# Reshaping a nanobody's interface with a bacterial HPt domain

The starting design is a 125-residue nanobody that sits against the helices of a bacterial HPt domain-containing protein, holding on through CDR2, CDR3 and part of its framework. Nothing was measured in a lab: the structures are predicted, and each effect is called from a computed score for the interface.

Target: MTIVYEIDKELEEIVPAFMNARNKDIELLKNFFAEKNYEEIRSIGHKVKGTAGSYEFMGLSEIGGKMEKAATDHDDASLEKLIVEYEDHVSQIQIKYI

Starting nanobody: EVQLVESGGGLVEAGGSLRLSCVASGLTLSDYAVAWFRQVPGQEREFVSHIFWKSGKTYYADSVKGRFTISRDNAKNAMYLQMNELKPDDTAVYYCAAAKGNGTPDDWDEELAFWGQGTQVTVSS

A model of the two together, with the target as the first chain:
């Protein structure tokens, strides 16, 4: 299954590095969840929400916002599901430059 | 010596406008990725706006879209942030930053970017 984002071609210069950073977030999120480090999960969620939203990766931004809220609430059940959803989303992204 | 100098901050009533300036010396902004950030004491530094210098394409945090406009002036080696419809929540120290890196401003390595000293914006109700 793939998730297609139609992205302004002027972003082609930054999207590879953006995606690399999002892939690195996956292991950070898993490690911080195992450590119950909610503040670091919240911080990653906040950053993903903002930066993905600013560059029109709206689905990814929504997941980031949900992780931020769940981390603030120390909601382990939601966080476990959201981290899996985040990983699945990022791995399925394909970019169509417009 | 590399310097980024912000100016234009101040006290303004809610609904008002301010225009921030960032003037660079010791580097040419067109060779860098450049952005505005803001920070409330005790909180994380927050992305505000980004401009692709060559194309002029602009990007904004959701909280400021439609109210703030980033621009550049190549001849003056400067960038600007026009802030309209200001809200008390916009109160912060505003920083300009420049980096030679890939990715979005939120992902820049803070030690590899050049930062200004900041200009205070205070929005009263």
């Amino acid at each position: 299954m793939t998730i297609v984002y139609e992205i302004d071609k002027e972003l082609e210069e930054i999207v590879p590095a953006f995606m690399n950073a999002r892939n690195k977030d996956i292991e950070l999120l898993k490690n911080f969840f195992a450590e119950k480090n909610y503040e670091e999960i919240r911080s990653i969620g906040h950053k993903v929400k903002g930066t993905a939203g600013s560059y029109e990766f709206m689905g990814l931004s929504e997941i980031g916002g949900k992780m931020e809220k769940a981390a603030t609430d120390h909601d382990d059940a939601s966080l476990e599901k959201l981290i899996v959803e985040y990983e699945d989303h990022v791995s399925q992204i394909q970019i169509k430059y417009i | 010596e590399v310097q980024l100098v912000e100016s234009g901050g101040g006290l303004v009533e809610a609904g008002g406008s301010l225009r921030l300036s960032c003037v660079a010396s010791g580097l040419t902004l067109s060779d860098y990725a450049v952005a505005w950030f803001r920070q409330v004491p005790g909180q994380e530094r927050e992305f505000v706006s980004h401009i692709f210098w060559k194309s002029g394409k602009t990007y904004y945090a959701d909280s400021v879209k439609g109210r703030f406009t980033i621009s550049r002036d190549n001849a003056k080696n400067a960038m600007y942030l026009q802030m309209n419809e200001l809200k008390p929540d916009d109160t912060a120290v505003y920083y300009c930053a420049a980096a030679k890196g890939n990715g979005t401003p939120d992902d820049w390595d803070e030690e590899l970017a050049f930062w200004g000293q900041g200009t205070q914006v205070t929005v009263s109700s």

Numbering is sequential along each chain, with no antibody scheme. In CDR2, F52, Y59 and H50 cover a patch formed by target L11, I14 and Y55. In CDR3, T104 and P105 also meet target Y55, while D107 forms salt bridges with target R22 and K47. Framework E44 pairs with target R42 but lies near the like-charged target E39.

A script chooses the changes, all in the nanobody. Each variant is built on, and compared with, the incumbent, the best design so far.

## CDR2 and the target's first helix

The first variant is F52->Y/K57->R. F52 rests on target L11 and I14, and K57 forms a salt bridge with target D8. The calculation strongly disfavors the pair, and the starting design stays. No reliable pose emerges. Both changes look conservative, but a hydroxyl may be awkward against nonpolar side chains, or arginine may not fit where lysine does.

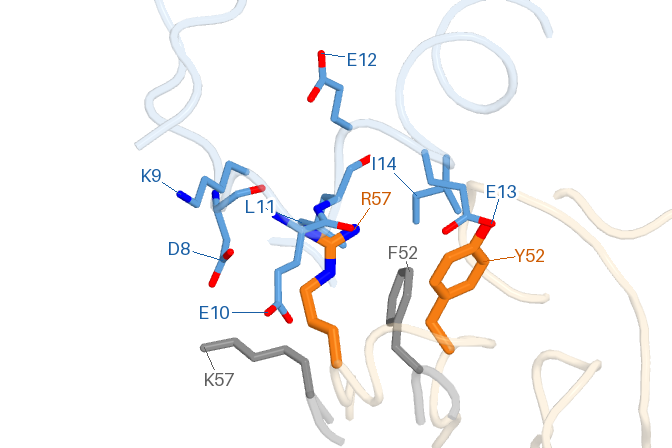
F52->Y/K57->R laid onto the earlier pose near target D8, L11 and I14, with old side chains gray, new ones orange and target residues blue. Here and below, any dashes link polar atoms that lie close in one sampled model; the text goes by what most predictions agree on, which may be fewer bonds.

F52->L/N102->A revisits that nonpolar contact and shortens N102, which only grazes target E13 and A17. This is expected to enhance affinity, and the variant becomes the incumbent. L52 lies against target E10, L11 and E13, A102 remains peripheral, and binder S55 loses its hydrogen bond to target E10. A flexible, branched side chain may fit the helix more easily than a ring, though the two changes share the credit.

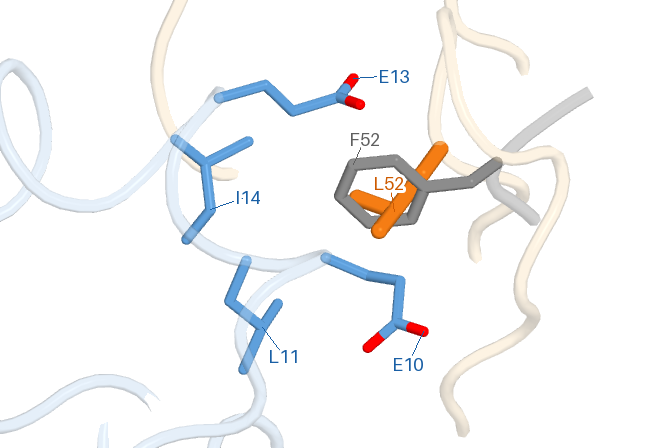
F52->L beside target E10, L11, E13 and I14.

In W53->L/A102->G, the tryptophan's backbone hydrogen-bonds to target E13, and the alanine brushes target E13 and A17. The result is superior by the score, so both changes carry forward. L53 keeps the backbone bond, which needs no particular side chain, and G102 just reaches target A17. Binder S55 gains a backbone hydrogen bond to target E13, so shedding bulk may let CDR2 settle against the helix.

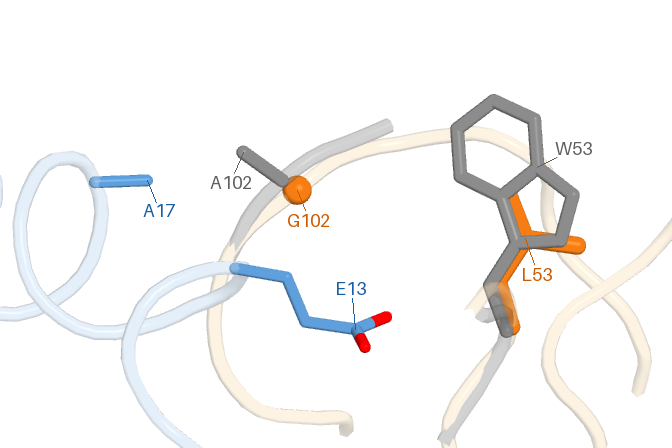
W53->L/A102->G with target E13 and A17.

## CDR3 between the helices

A99->R/G102->D/T104->S changes three CDR3 positions. A99 has no lasting target contact, G102 skims target A17, and T104 lies on target F18 and Y55 while hydrogen-bonding to target T51. The calculation favors this variant, making it the incumbent.

The pose shifts. S104 now rests on target A17 and F18. In the framework, E46 gains packing and a hydrogen bond with target H46, F47 moves from target S54 to T51, and E44 leaves both its salt bridge and its like-charged neighbor. R99 makes no steady contact, and D102 sits near the similarly negative target E13, so neither offers an obvious benefit. The gain may come from the reseating as a whole.

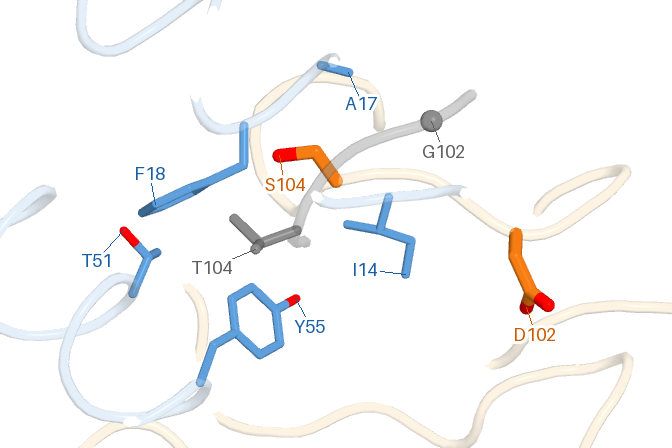
T104->S/G102->D among target I14, A17, F18, T51 and Y55.

Next comes S55->M/D106->E. In the incumbent, binder S55 touches target E10, and D106 lies on target A21 with salt bridges to target R22 and K47. Affinity is expected to fall sharply, and neither change is kept. M55 still touches target E10, but E106 loses the bridge to target K47. Binder K54 also stops packing against target E13, although K57 gains packing on target D8. Glutamate's extra carbon may put the charge out of position for serving two partners.

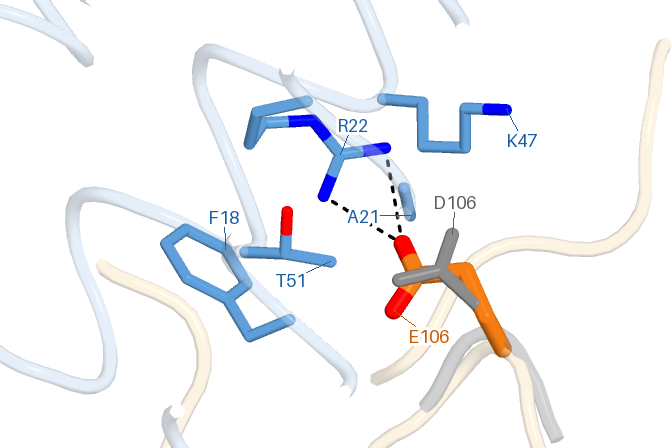
D106->E near target A21, R22 and K47.

G103->S/P105->F alters a glycine that just reaches target I14 and a proline seated on target T51 and Y55. The variant is far inferior by the score and is dropped. Its placement is too uncertain to read contacts from. Glycine permits unusual backbone angles and proline restricts them, so replacing both could reshape the loop.

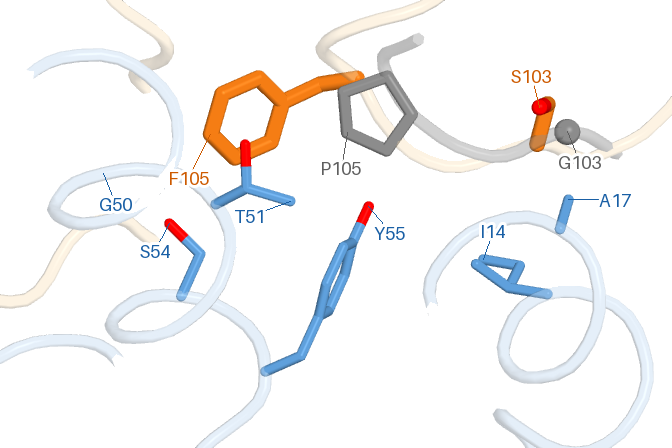
P105->F/G103->S near target I14, T51 and Y55.

## Around target Y55 and F18

K54->N/Y59->D/G103->N spans both loops. Binder K54 packs and pairs with target E13, Y59 hydrogen-bonds to target D8 while covering target D8, L11 and Y55, and G103 grazes target I14. This is expected to be a much weaker binder, so the incumbent stands. The model cannot place it confidently. Plausibly, it suffers from losing a salt bridge and an aromatic contact while bringing a negative charge toward target D8.

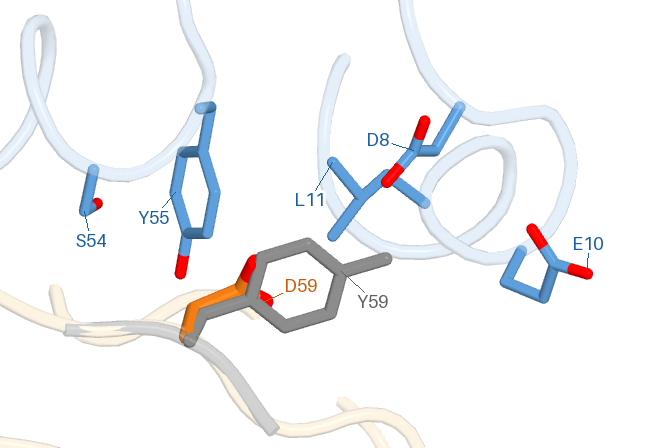
Y59->D laid onto the earlier pose, near target D8, L11 and Y55.

In H50->V/D106->Y/D107->I, H50 packs against and hydrogen-bonds to target Y55, D106 bridges target R22 and K47, and D107 now merely brushes target A17. The calculation heavily disfavors the set, which is discarded without a trustworthy pose. Valine cannot make the histidine's hydrogen bond, and tyrosine offers the basic pair no countercharge, so either loss could matter.

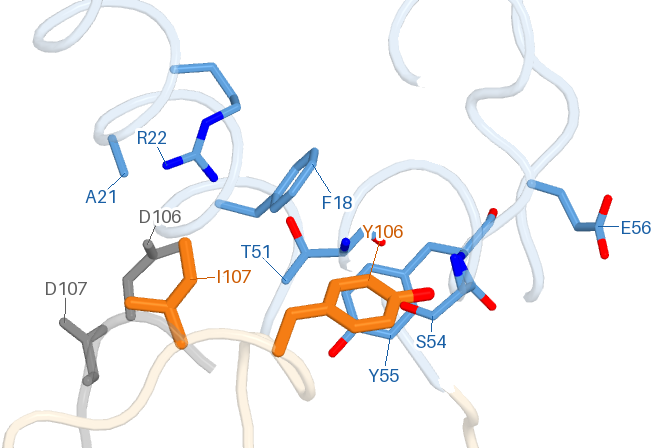
D106->Y/D107->I laid onto the earlier pose, near target F18, A21, R22 and T51.

H50->F/K57->H/S104->K replaces the same partner of target Y55, the lysine that pairs with target D8 and E10, and the serine on target A17 and F18. It is expected to reduce affinity greatly and is set aside. No dependable complex is predicted. Phenylalanine keeps a ring but no hydrogen-bonding group, histidine is mostly uncharged, and lysine may be too long for serine's place.

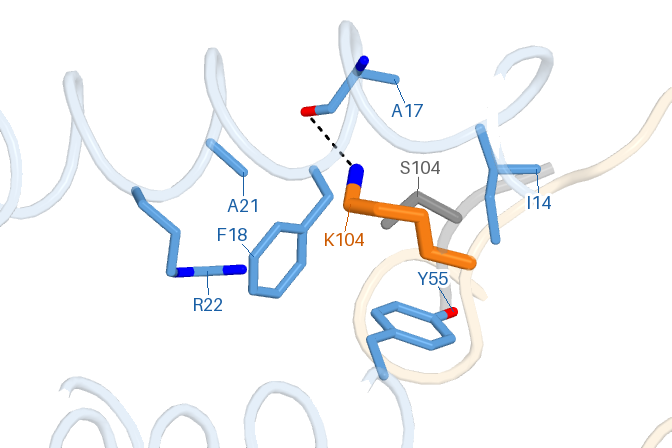
S104->K among target I14, A17, F18 and R22.

S104->R/P105->E puts charges at the two positions resting on target A17, F18, T51 and Y55. By the score it is far inferior, and the incumbent remains. The docking is uncertain, but burying charged groups against this uncharged surface would probably be costly.

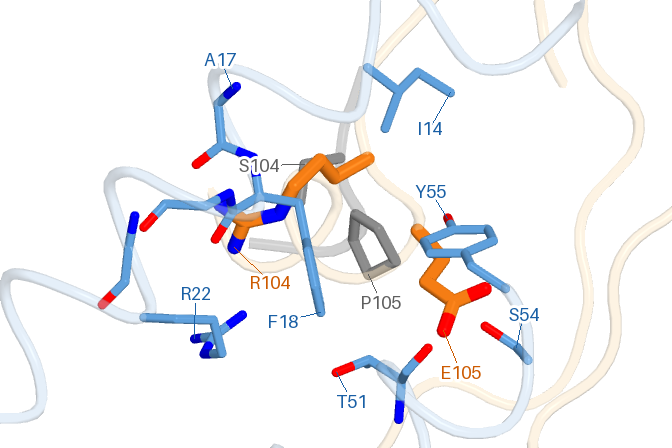
S104->R/P105->E laid onto the earlier pose, near target A17, F18, T51 and Y55.

## Loop support and the acidic edge

R99->G/G103->S/E111->K changes residues with little direct role: R99 and E111 have no steady target contact, and G103 only skims target I14. Affinity is expected to drop steeply, so none is adopted. S103 grazes target I14 and A17, and the other two still make no steady contact. Farther away, binder E46 leaves target H46, binder K54 loses its salt bridge, and binder E44 returns to target R42 and E39. This partial return to the starting contacts suggests that CDR3's own shape influences how the whole nanobody sits.

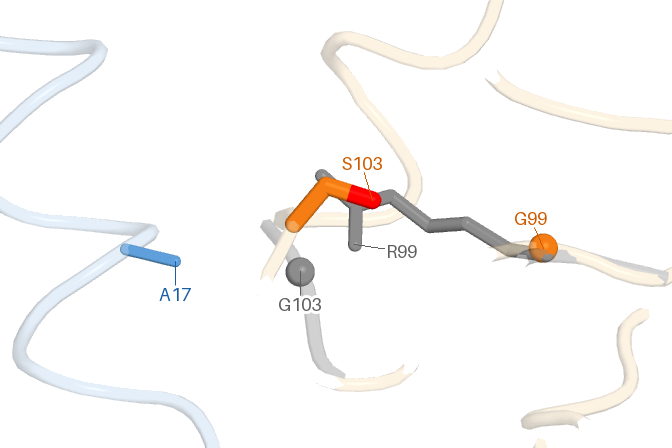
G103->S/R99->G near target A17, with the old binder laid onto the new pose.

With K57->D/G103->W, the residues replaced are the lysine bridging target D8 and E10 and the glycine beside target I14. A much weaker binder is expected, and the variant is rejected. It has no convincing pose. Aspartate would face two negative charges, and tryptophan may find no room in the turn.

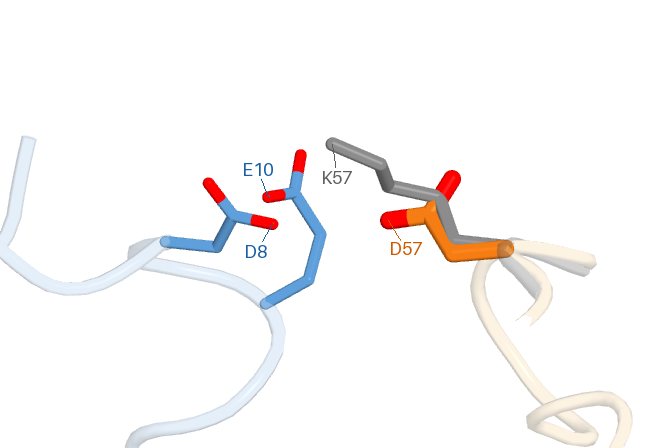
K57->D laid onto the earlier pose, beside target D8 and E10.

Y59->A/S104->N/D106->N touches three contact sites: the tyrosine across target D8, L11 and Y55, the serine on target A17 and F18, and the aspartate between target R22 and K47. The calculation disfavors it by a wide margin, leaving the incumbent in place. Its position on the target is unresolved. Alanine removes a broad contact, and N106 preserves aspartate's shape without its charge, but the effects cannot be separated.

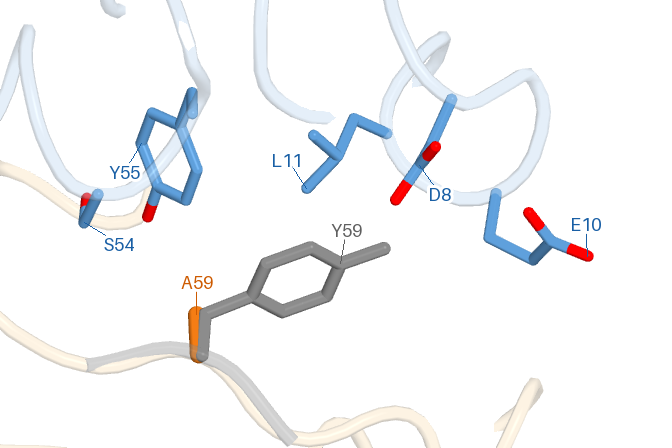
Y59->A laid onto the earlier pose, near target D8, L11 and Y55.

## The loop tips near target A17

K54->R/S104->Y enlarges the lysine paired with target E13 and the serine against target A17 and F18. The pair is expected to reduce affinity markedly and is not retained. The prediction settles on no firm arrangement. Since arginine keeps the charge, crowding by the tyrosine seems the likelier cause.

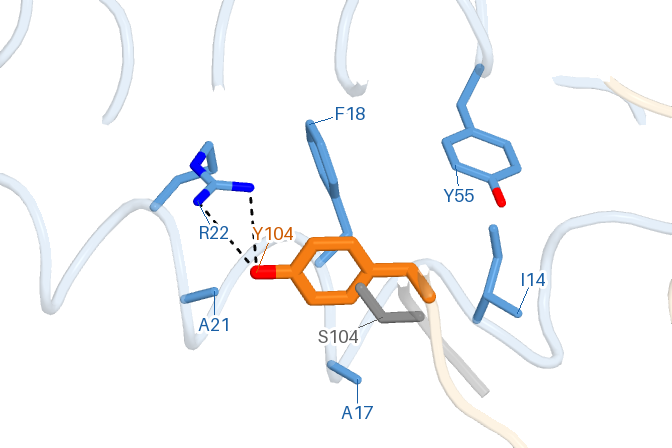
S104->Y among target I14, A17, F18 and Y55.

P105->D/D107->N swaps out the proline on target T51 and Y55 and the aspartate that brushes target A17. This variant is much inferior by the score and goes no further. With no secure pose, one can only infer that losing proline's rigidity and nonpolar surface hurts, or that D107's charge matters indirectly.

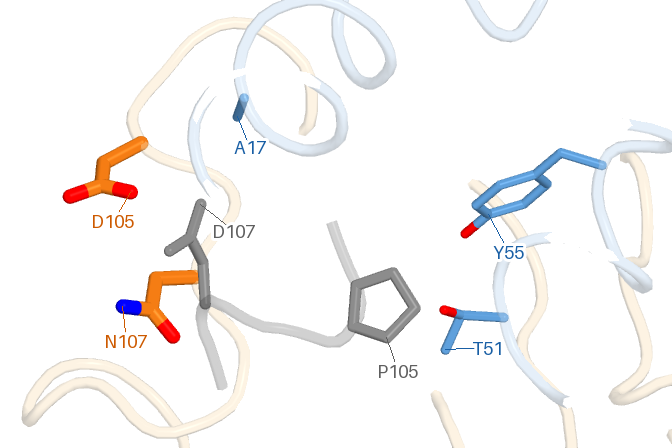
P105->D/D107->N laid onto the earlier pose, near target A17, T51 and Y55.

In L52->V/S104->D/D107->F, L52 lies against target E10, S104 rests on target A17 and F18, and D107 lightly touches target A17. The calculation strongly disfavors the combination, and the incumbent holds. Here too the pose is unreliable. Aspartate beside target F18 is a plausible liability, as is valine's shorter reach.

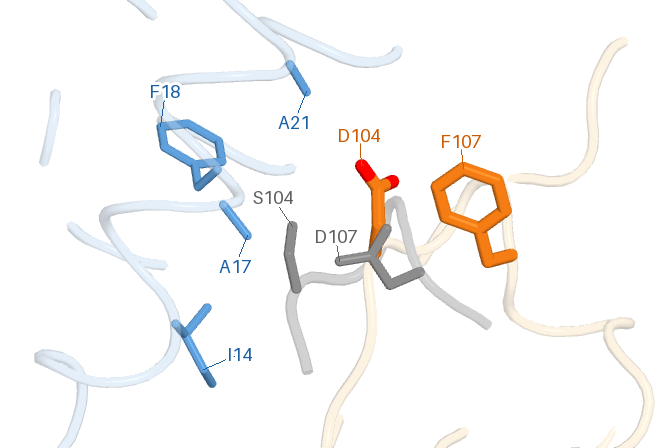
S104->D/D107->F laid onto the earlier pose, near target I14, A17, F18 and A21.

## What the target wants

The best design is the fourth variant, carrying F52->L/W53->L/A99->R/N102->D/T104->S relative to the start. Its interface is confidently predicted, and it is expected to be a much stronger binder than the starting design.

Final nanobody: EVQLVESGGGLVEAGGSLRLSCVASGLTLSDYAVAWFRQVPGQEREFVSHILLKSGKTYYADSVKGRFTISRDNAKNAMYLQMNELKPDDTAVYYCAARKGDGSPDDWDEELAFWGQGTQVTVSS

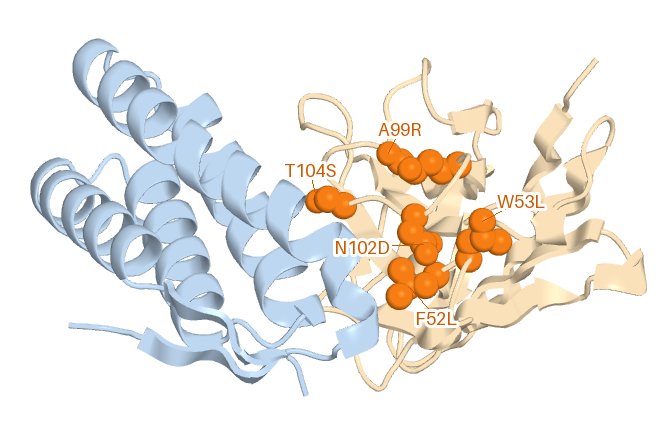
The final complex, with the target pale blue, the nanobody pale orange and side chains that differ from the start as orange spheres.

Every variant combines changes, so preferences at single positions are inferences. At the center, the predictions favor surrounding target Y55 with a hydrogen-bonding histidine at binder position 50, a tyrosine at 59 and a proline at 105. Next to these, they favor glycine at 103, a small serine at 104 against target A17 and F18, and leucines at 52 and 53.

Around the rim, they favor complementary charges: binder K54 for target E13, binder K57 for target D8 and E10, and a short aspartate at 106 for target R22 and K47. The framework contributes too, with E46 on target H46, F47 on target T51, and D62 and K65 along target G50 to E56.

The predictions argue against bulk or charge at binder positions 104 and 105, any added side chain at 103, acids facing target D8 and E10, and loss of the tyrosine at 59. They also caution against treating residues with little target contact as free to change, since these may hold the loops in place.